Mutating a minibinder against the ribonuclease P protein

The target is the ribonuclease P protein component of Clostridium novyi: MKKNERIRKNIEFRRVYRRGKSYSNSLLVLYVFKNNNNVDTSRVGISVSKKVGNSVVRSRVKRLISESYRLNCSNIKEKYDLVFVARNKSKDKTYKEIEGSVTNLLKRAGLYN

The starting binder has 82 residues: MKSLKERIVDVLDEIDEIAERSGEDVDDDDLLDGDEADDGDEEVQKYGIIYTARFALRFYGKNKEHKELFEELKRLLEEFEQ

Folding the sequences together gives this model.
């Protein structure tokens, strides 16, 4: 499991927000920024604001997005920084609904090889 | 010749570099609101820029050392939001 697949620094999230292109559906927003400094993969950040729910809800939503991406990223183009932002409706959704939202955005962004 | 978008993004890059260099980067749980971030099919997607500009003004904008940079950001943001 590659440790360098996650965006962790707040400055990196902000760069993706201001420089990236966004795609939205009812559950999530995806920001996509081409980052040629990434060596051999794409990186993912996940943002779930306090407006979505309490810490238990936010942790669950974050885990569902993370797992959805992990299981559906094997054929994703390299050298991108990706940030998923949860919308309020994501708080009470199942894994399958979150997975559908994640893969929908990855496809619309043209990220699959 | 830089567009308004490019000018704002360049100012924001400089502000983040200053904050990172001084060790003042803010870890704030009040993050970008996904429900406000739906730009739809707009040719110019604005919300990510507006969010990061407002973040910079809120958390770094009272720094007197770089007052002119933040005043420029305010002016550019007002024009961008029109």
């Amino acid at each position: 499991m590659k440790k360098n697949e996650r965006i962790r620094k707040n400055i990196e999230f902000r760069r993706v927000y201001r420089r990236g292109k966004s795609y939205s559906n009812s559950l999530l927003v995806l920001y996509v920024f081409k980052n040629n400094n990434n060596v051999d993969t794409s990186r993912v950040g996940i943002s779930v604001s306090k407006k979505v729910g309490n810490s238990v809800v936010r942790s669950r939503v974050k885990r569902l997005i993370s797992e959805s991406y992990r299981l559906n990223c094997s054929n994703i183009k390299e050298k991108y920084d990706l940030v998923f932002v949860a919308r309020n409706k994501s708080k009470d959704k199942t894994y399958k609904e979150i997975e559908g939202s994640v893969t929908n955005l990855l496809k619309r962004a043209g990220l699959y090889n | 010749m830089k567009s308004l978008k490019e000018r704002i993004v360049d100012v924001l890059d400089e502000i983040d570099e200053i904050a990172e260099r001084s060790g003042e980067d803010v870890d704030d749980d009040d993050l970008l609101d996904g429900d406000e971030a739906d730009d739809g099919d707009e040719e110019v997607q604005k919300y990510g820029i507006i969010y990061t500009a407002r973040f910079a003004l809120r958390f770094y904008g009272k720094n007197k050392e770089h007052k002119e940079l933040f005043e420029e950001l305010k002016r550019l943001l007002e024009e961008f939001e029109q």

The site is rich in positive charge. The binder's first helix faces target I11, R14, R18 and R19, and its second lies against target R14, Y17, R18 and S22. The acidic loop between them runs from target N10 past K50 and K51 to R87, crossing a strand surface formed by V29, Y31 and V85. All structures and outcomes here are computed, not measured. Each candidate adds mutations to the running best, initially the starting binder, and is compared with it.

1. Does Q45K/F55V make the binder less effective? Yes, it is predicted to be far less effective. In the binder's second helix, Q45 hydrogen-bonds to target S22 and F55 packs against target R14. The candidate has no reliable pose, so its contacts are unknown. Adding positive charge near a basic surface could hurt, as could shrinking the aromatic side chain. Neither mutation is kept.

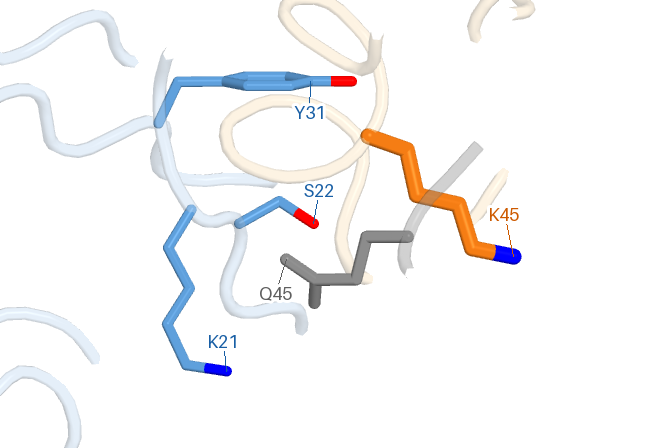
Q45K, overlaid on the earlier pose near target K21, S22 and Y31, with the old side chain gray, the new one orange and target residues blue. Only one of the repeated predictions is pictured each time, with dashes for its possible hydrogen bonds; some don't hold up in repeat predictions, and the text doesn't count them.

2. After D13T/T52W, does predicted binding go down? Yes, sharply. Binder D13, in the first helix, forms salt bridges with target R18 and R19, while T52, in the second, nestles against target R14, Y17 and R18. Again no pose can be trusted. Threonine cannot replace the charge, and tryptophan may be too large for that space. The starting binder stays.

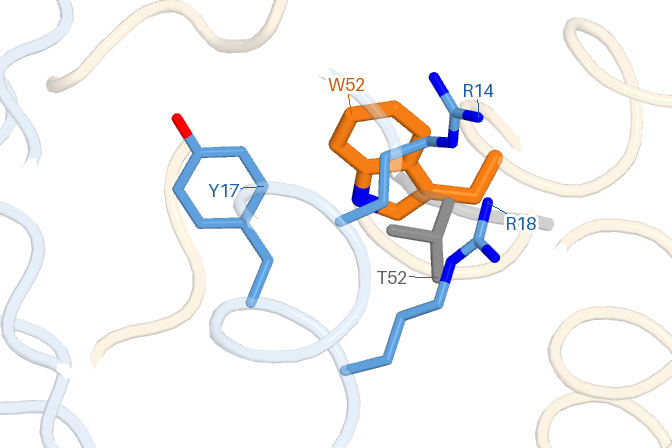
T52W beside target R14, Y17 and R18.

3. Does G34V/V44I give the target a stronger partner? Yes, a stronger one is predicted. Glycine at loop position 34 only grazes the target, whereas valine rests on target V29 and V85. In the second helix, V44 has no lasting contact, but I44 reaches target S22 and V29, and its backbone hydrogen-bonds to Y31. Binder D41 gains hydrogen bonds to target S22 and S24, while A37 and D38 lose packing. Better coverage of the hydrophobic strand surface probably helps, and the pair enters the running best.

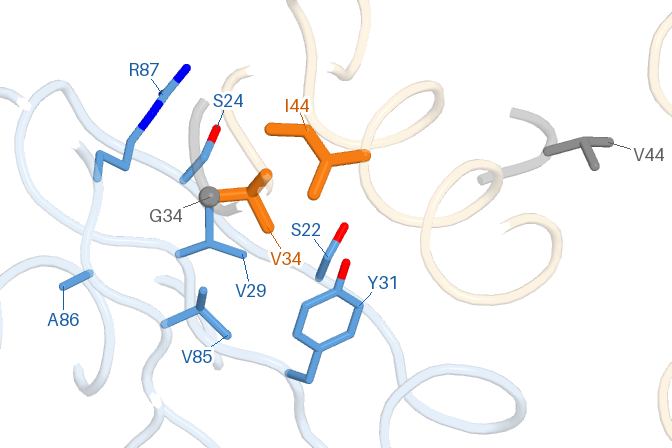
G34V/V44I with target S22, V29, Y31 and V85.

4. Does V34F/Y51L make the binder less effective? Yes, much less so in the prediction. F34 adds target Y31 to valine's contacts, but L51, in the second helix, loses tyrosine's packing on target Y17. Binder D35 also gives up its salt bridge to target R87. The larger ring may displace the loop, or the missing tyrosine may be the cost. Both mutations are dropped.

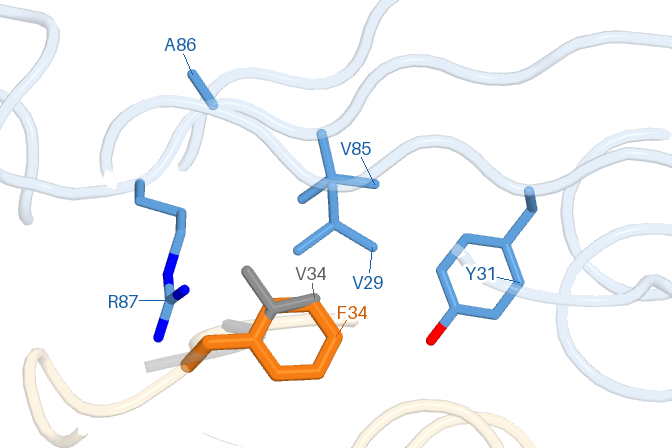
V34F near target V29, Y31, V85 and R87.

5. After D10T/L12I, does predicted binding go down? No, it stays about level. In the first helix, T10 gives up aspartate's salt bridge to target R19, and I12 packs on target R18 as leucine does. That salt bridge appears dispensable, perhaps because binder D13 also pairs with R19. The running best is unchanged.

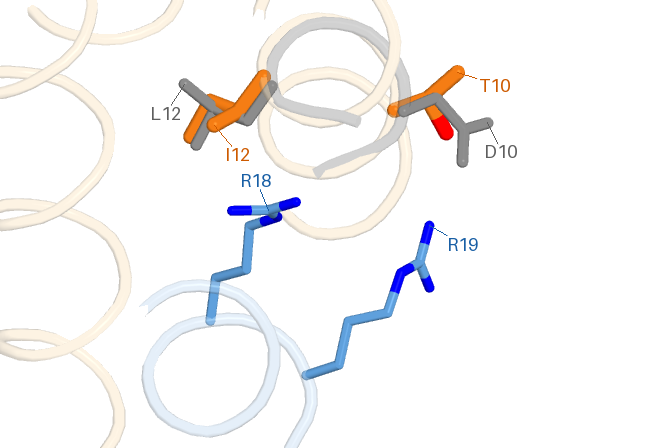
D10T/L12I beside target R18 and R19.

6. Does D27K/L32M give the target a stronger partner? Yes, the prediction improves. In the loop, K27 packs against target N10 where aspartate hydrogen-bonded to it. M32 keeps leucine's contacts with target Y17 and Y31 and reaches V85, which leucine does not in the running best. Binder D25 also gains contacts with target K9 and N10. Flexible methionine may fit the hydrophobic surface better, though the gain belongs to the pair, and both carry forward.

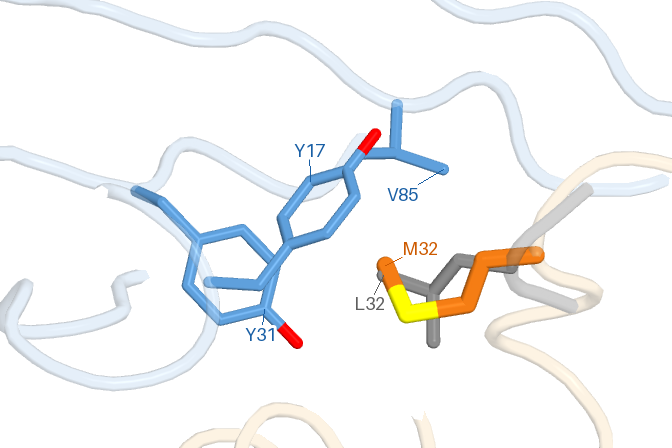
L32M against target Y17, Y31 and V85.

7. Does V26P/D30E make the binder less effective? No, it is predicted to be about equally effective. P26 keeps the loop's backbone hydrogen bond to target R14 and adds one to N10, while binder D25 loses one to N10. E30 trades aspartate's salt bridge with target K50 for a bond between backbones. These exchanges may cancel out, and neither mutation is adopted.

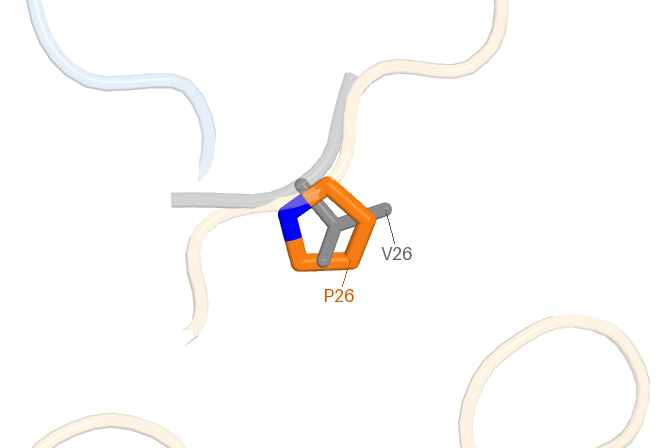
V26P, with no target residue close enough to draw.

8. After L31P/Q45K, does predicted binding go down? Yes, it falls. The mutated positions keep their contacts, with loop residue 31 on target S49 and the backbone of residue 45 bonded to target S22. Further away, binder D25 loses its hold on target K9 and its hydrogen bonds to N10. Proline may reshape the loop, or lysine may be unwelcome near a basic surface. The running best stands.

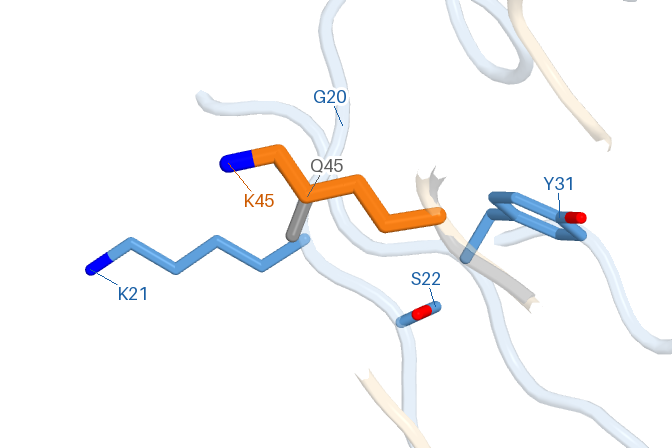
Q45K near target G20, K21, S22 and Y31.

9. Does D25W/D33Q give the target a stronger partner? No, a far weaker one is predicted. Binder D25 hydrogen-bonds to the backbone of target N10 and I11, an arrangement well suited to a small carboxylate, whereas W25 finds no stable contact. Q33 still touches target K51 but cannot form aspartate's salt bridge. Binder V26, K27 and D30 lose contacts too, suggesting a loosened loop. The pair is discarded.

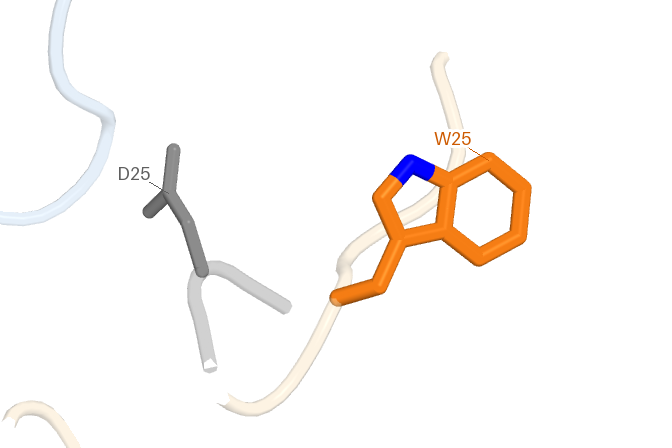
D25W, with the old binder overlaid on the new pose and no target residue close enough to draw.

10. Does L12F/D16E make the binder less effective? Yes, the predicted loss is large. In the first helix, F12 packs on target R18 as leucine does. E16 keeps aspartate's contacts with target I11 and R18 and adds a salt bridge to R14, while binder D30 loses its bridge to target K50. These contacts do not explain so large a drop. Neither mutation is kept.

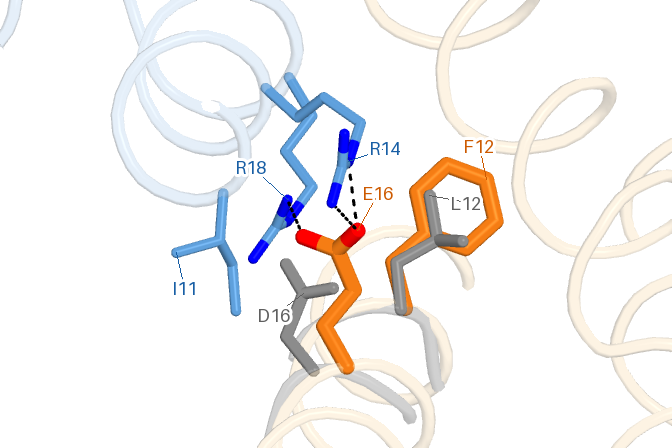
L12F/D16E with target I11, R14 and R18.

11. After K27R/D35Q, does predicted binding go down? Yes, steeply. R27 hardly reaches target N10, where lysine packs. Q35 stays against target R87 and hydrogen-bonds to N88, but lacks the charge for aspartate's salt bridge to R87. Binder D25 also shifts from target K9 and N10 toward R14. Both ends of the loop are disturbed, so either mutation could be responsible. The running best holds.

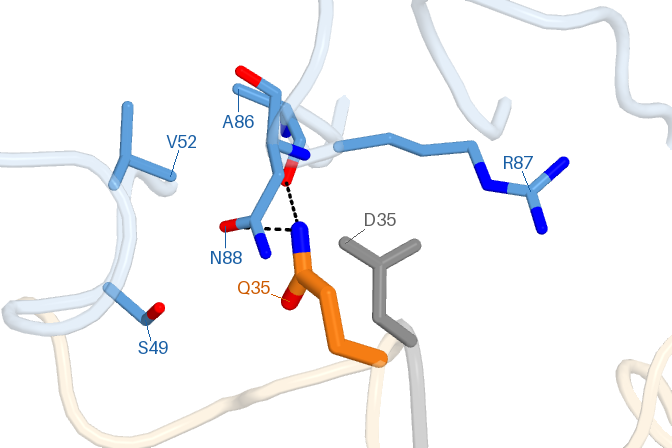
D35Q near target A86, R87 and N88.

12. Does E20G/V34G give the target a stronger partner? No, the modelled partner is much weaker. G20 loses the first helix's glutamate contact with target I11. G34 gives up valine's packing on target V29 and V85, making a backbone hydrogen bond to R87 instead. Binder D25 loses contacts as well. The result fits a role for valine on the strands, although glycine could also destabilize the helix. Both mutations are dropped.

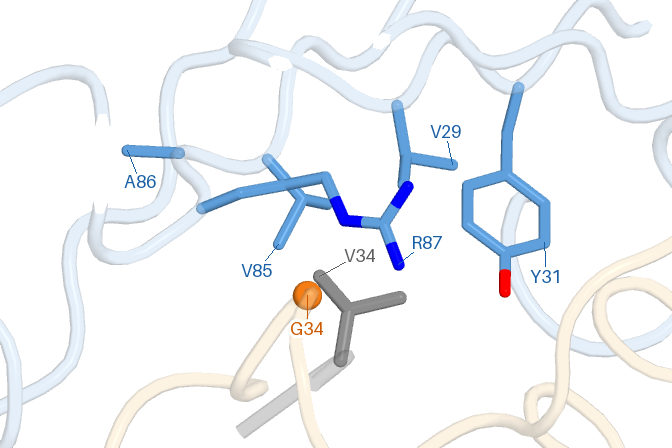
V34G beside target V29, V85 and R87.

13. Does D16E/G48P make the binder less effective? Yes, it is predicted to be less effective. E16 moves aspartate's salt bridge from target R18 to R14. In the second helix, P48 presses on target Y17 and Y31, which glycine only brushes, while binder M32 loses target V85. Proline may distort the helix, but D16E has now appeared in two weaker candidates and is also suspect. Neither carries forward.

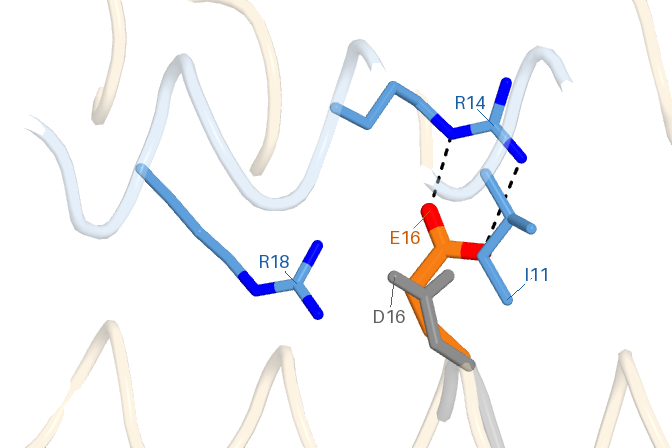
D16E near target I11, R14 and R18.

14. After D35Q/F55Q, does predicted binding go down? Yes, by a wide margin. Q35 hydrogen-bonds to the backbone of target A86 and N88 but again lacks the R87 salt bridge. Q55 loses phenylalanine's packing on target R14, and binder D25 loses its bonds to target N10. Neutral polar groups seem poor substitutes for a charge or a ring beside these arginines. The running best is retained.

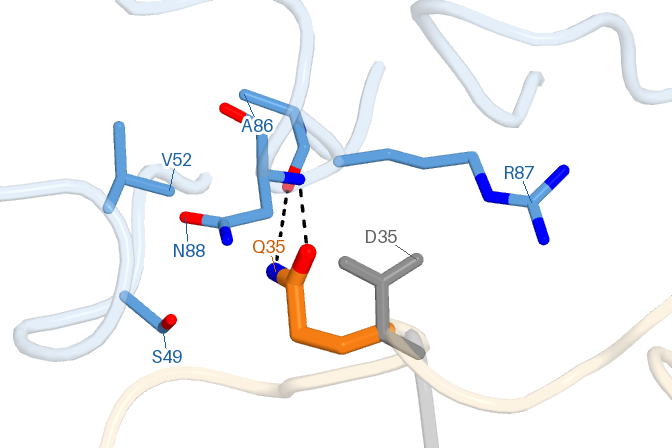
D35Q beside target S49, A86, R87 and N88.

15. Does L12H/I44H give the target a stronger partner? No, a weaker one is predicted. H12 still packs on target R18. H44 keeps target V29 and the backbone bond to Y31 and gains a hydrogen bond to S24, but loses isoleucine's packing on S22 and Y31. Binder D10 and D30 also lose salt bridges. A polar ring may cover the strands less well than isoleucine. The pair is not kept.

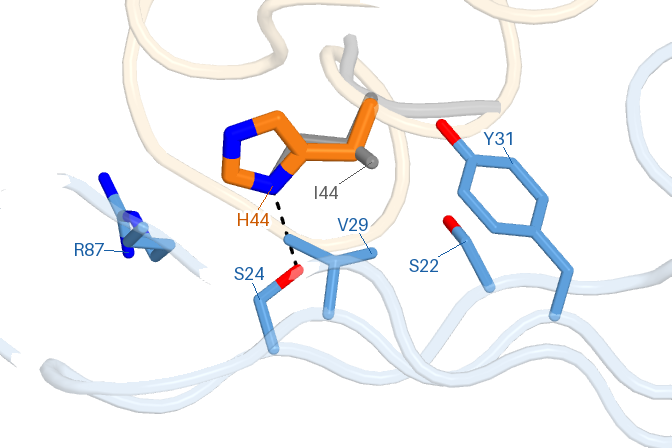
I44H with target S22, S24, V29 and Y31.

16. Does L12M/G48L make the binder less effective? Yes, far less effective in the model. M12 preserves the contact with target R18. L48 packs on target Y17 and Y31, where glycine leaves room, while binder M32 loses target Y31 and L31 loses target S49. As with proline, a side chain at 48 may crowd the loop, though L12M could contribute. Both mutations are dropped.

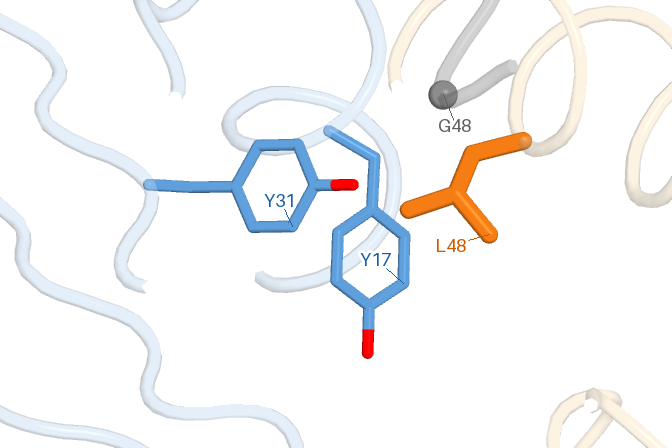
L12M/G48L's position 48 beside target Y17 and Y31.

The overall best is candidate 6, carrying D27K/L32M/G34V/V44I. It has a confidently modelled interface and is predicted to bind far better than the start: MKSLKERIVDVLDEIDEIAERSGEDVKDDDLMDVDEADDGDEEIQKYGIIYTARFALRFYGKNKEHKELFEELKRLLEEFEQ

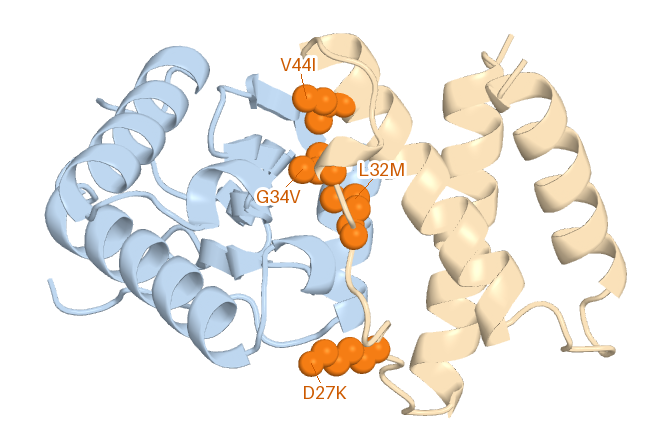
The whole final complex, with the target pale blue, the binder pale orange and side chains that differ from the start as orange spheres.

Because mutations come in pairs, preferences at single positions are inferences. The predictions favor moderately sized hydrophobic side chains, binder M32, V34 and I44, over target Y17, V29, Y31 and V85, with glycine leaving space at binder position 48. In the second helix, they favor Y51 against target Y17, compact T52 among target R14, Y17 and R18, and aromatic F55 against target R14.

Around that core, they favor aspartates: binder D13 and D16 at target R18, D25 at the backbone of target N10 and I11, D33 at target K51, and D35 at target R87. Binder D10 and D30 look more tolerant, and K27 shows that a positive charge can be accommodated near target N10.

The predictions argue against neutralizing the key aspartates, lengthening D16, stripping the aromatics, placing lysine at binder position 45, or adding bulk at 48 or 52. They also discourage going larger or smaller than valine at 34. A new contact is not enough by itself, since several weaker candidates gain one while the loop loses its hold elsewhere.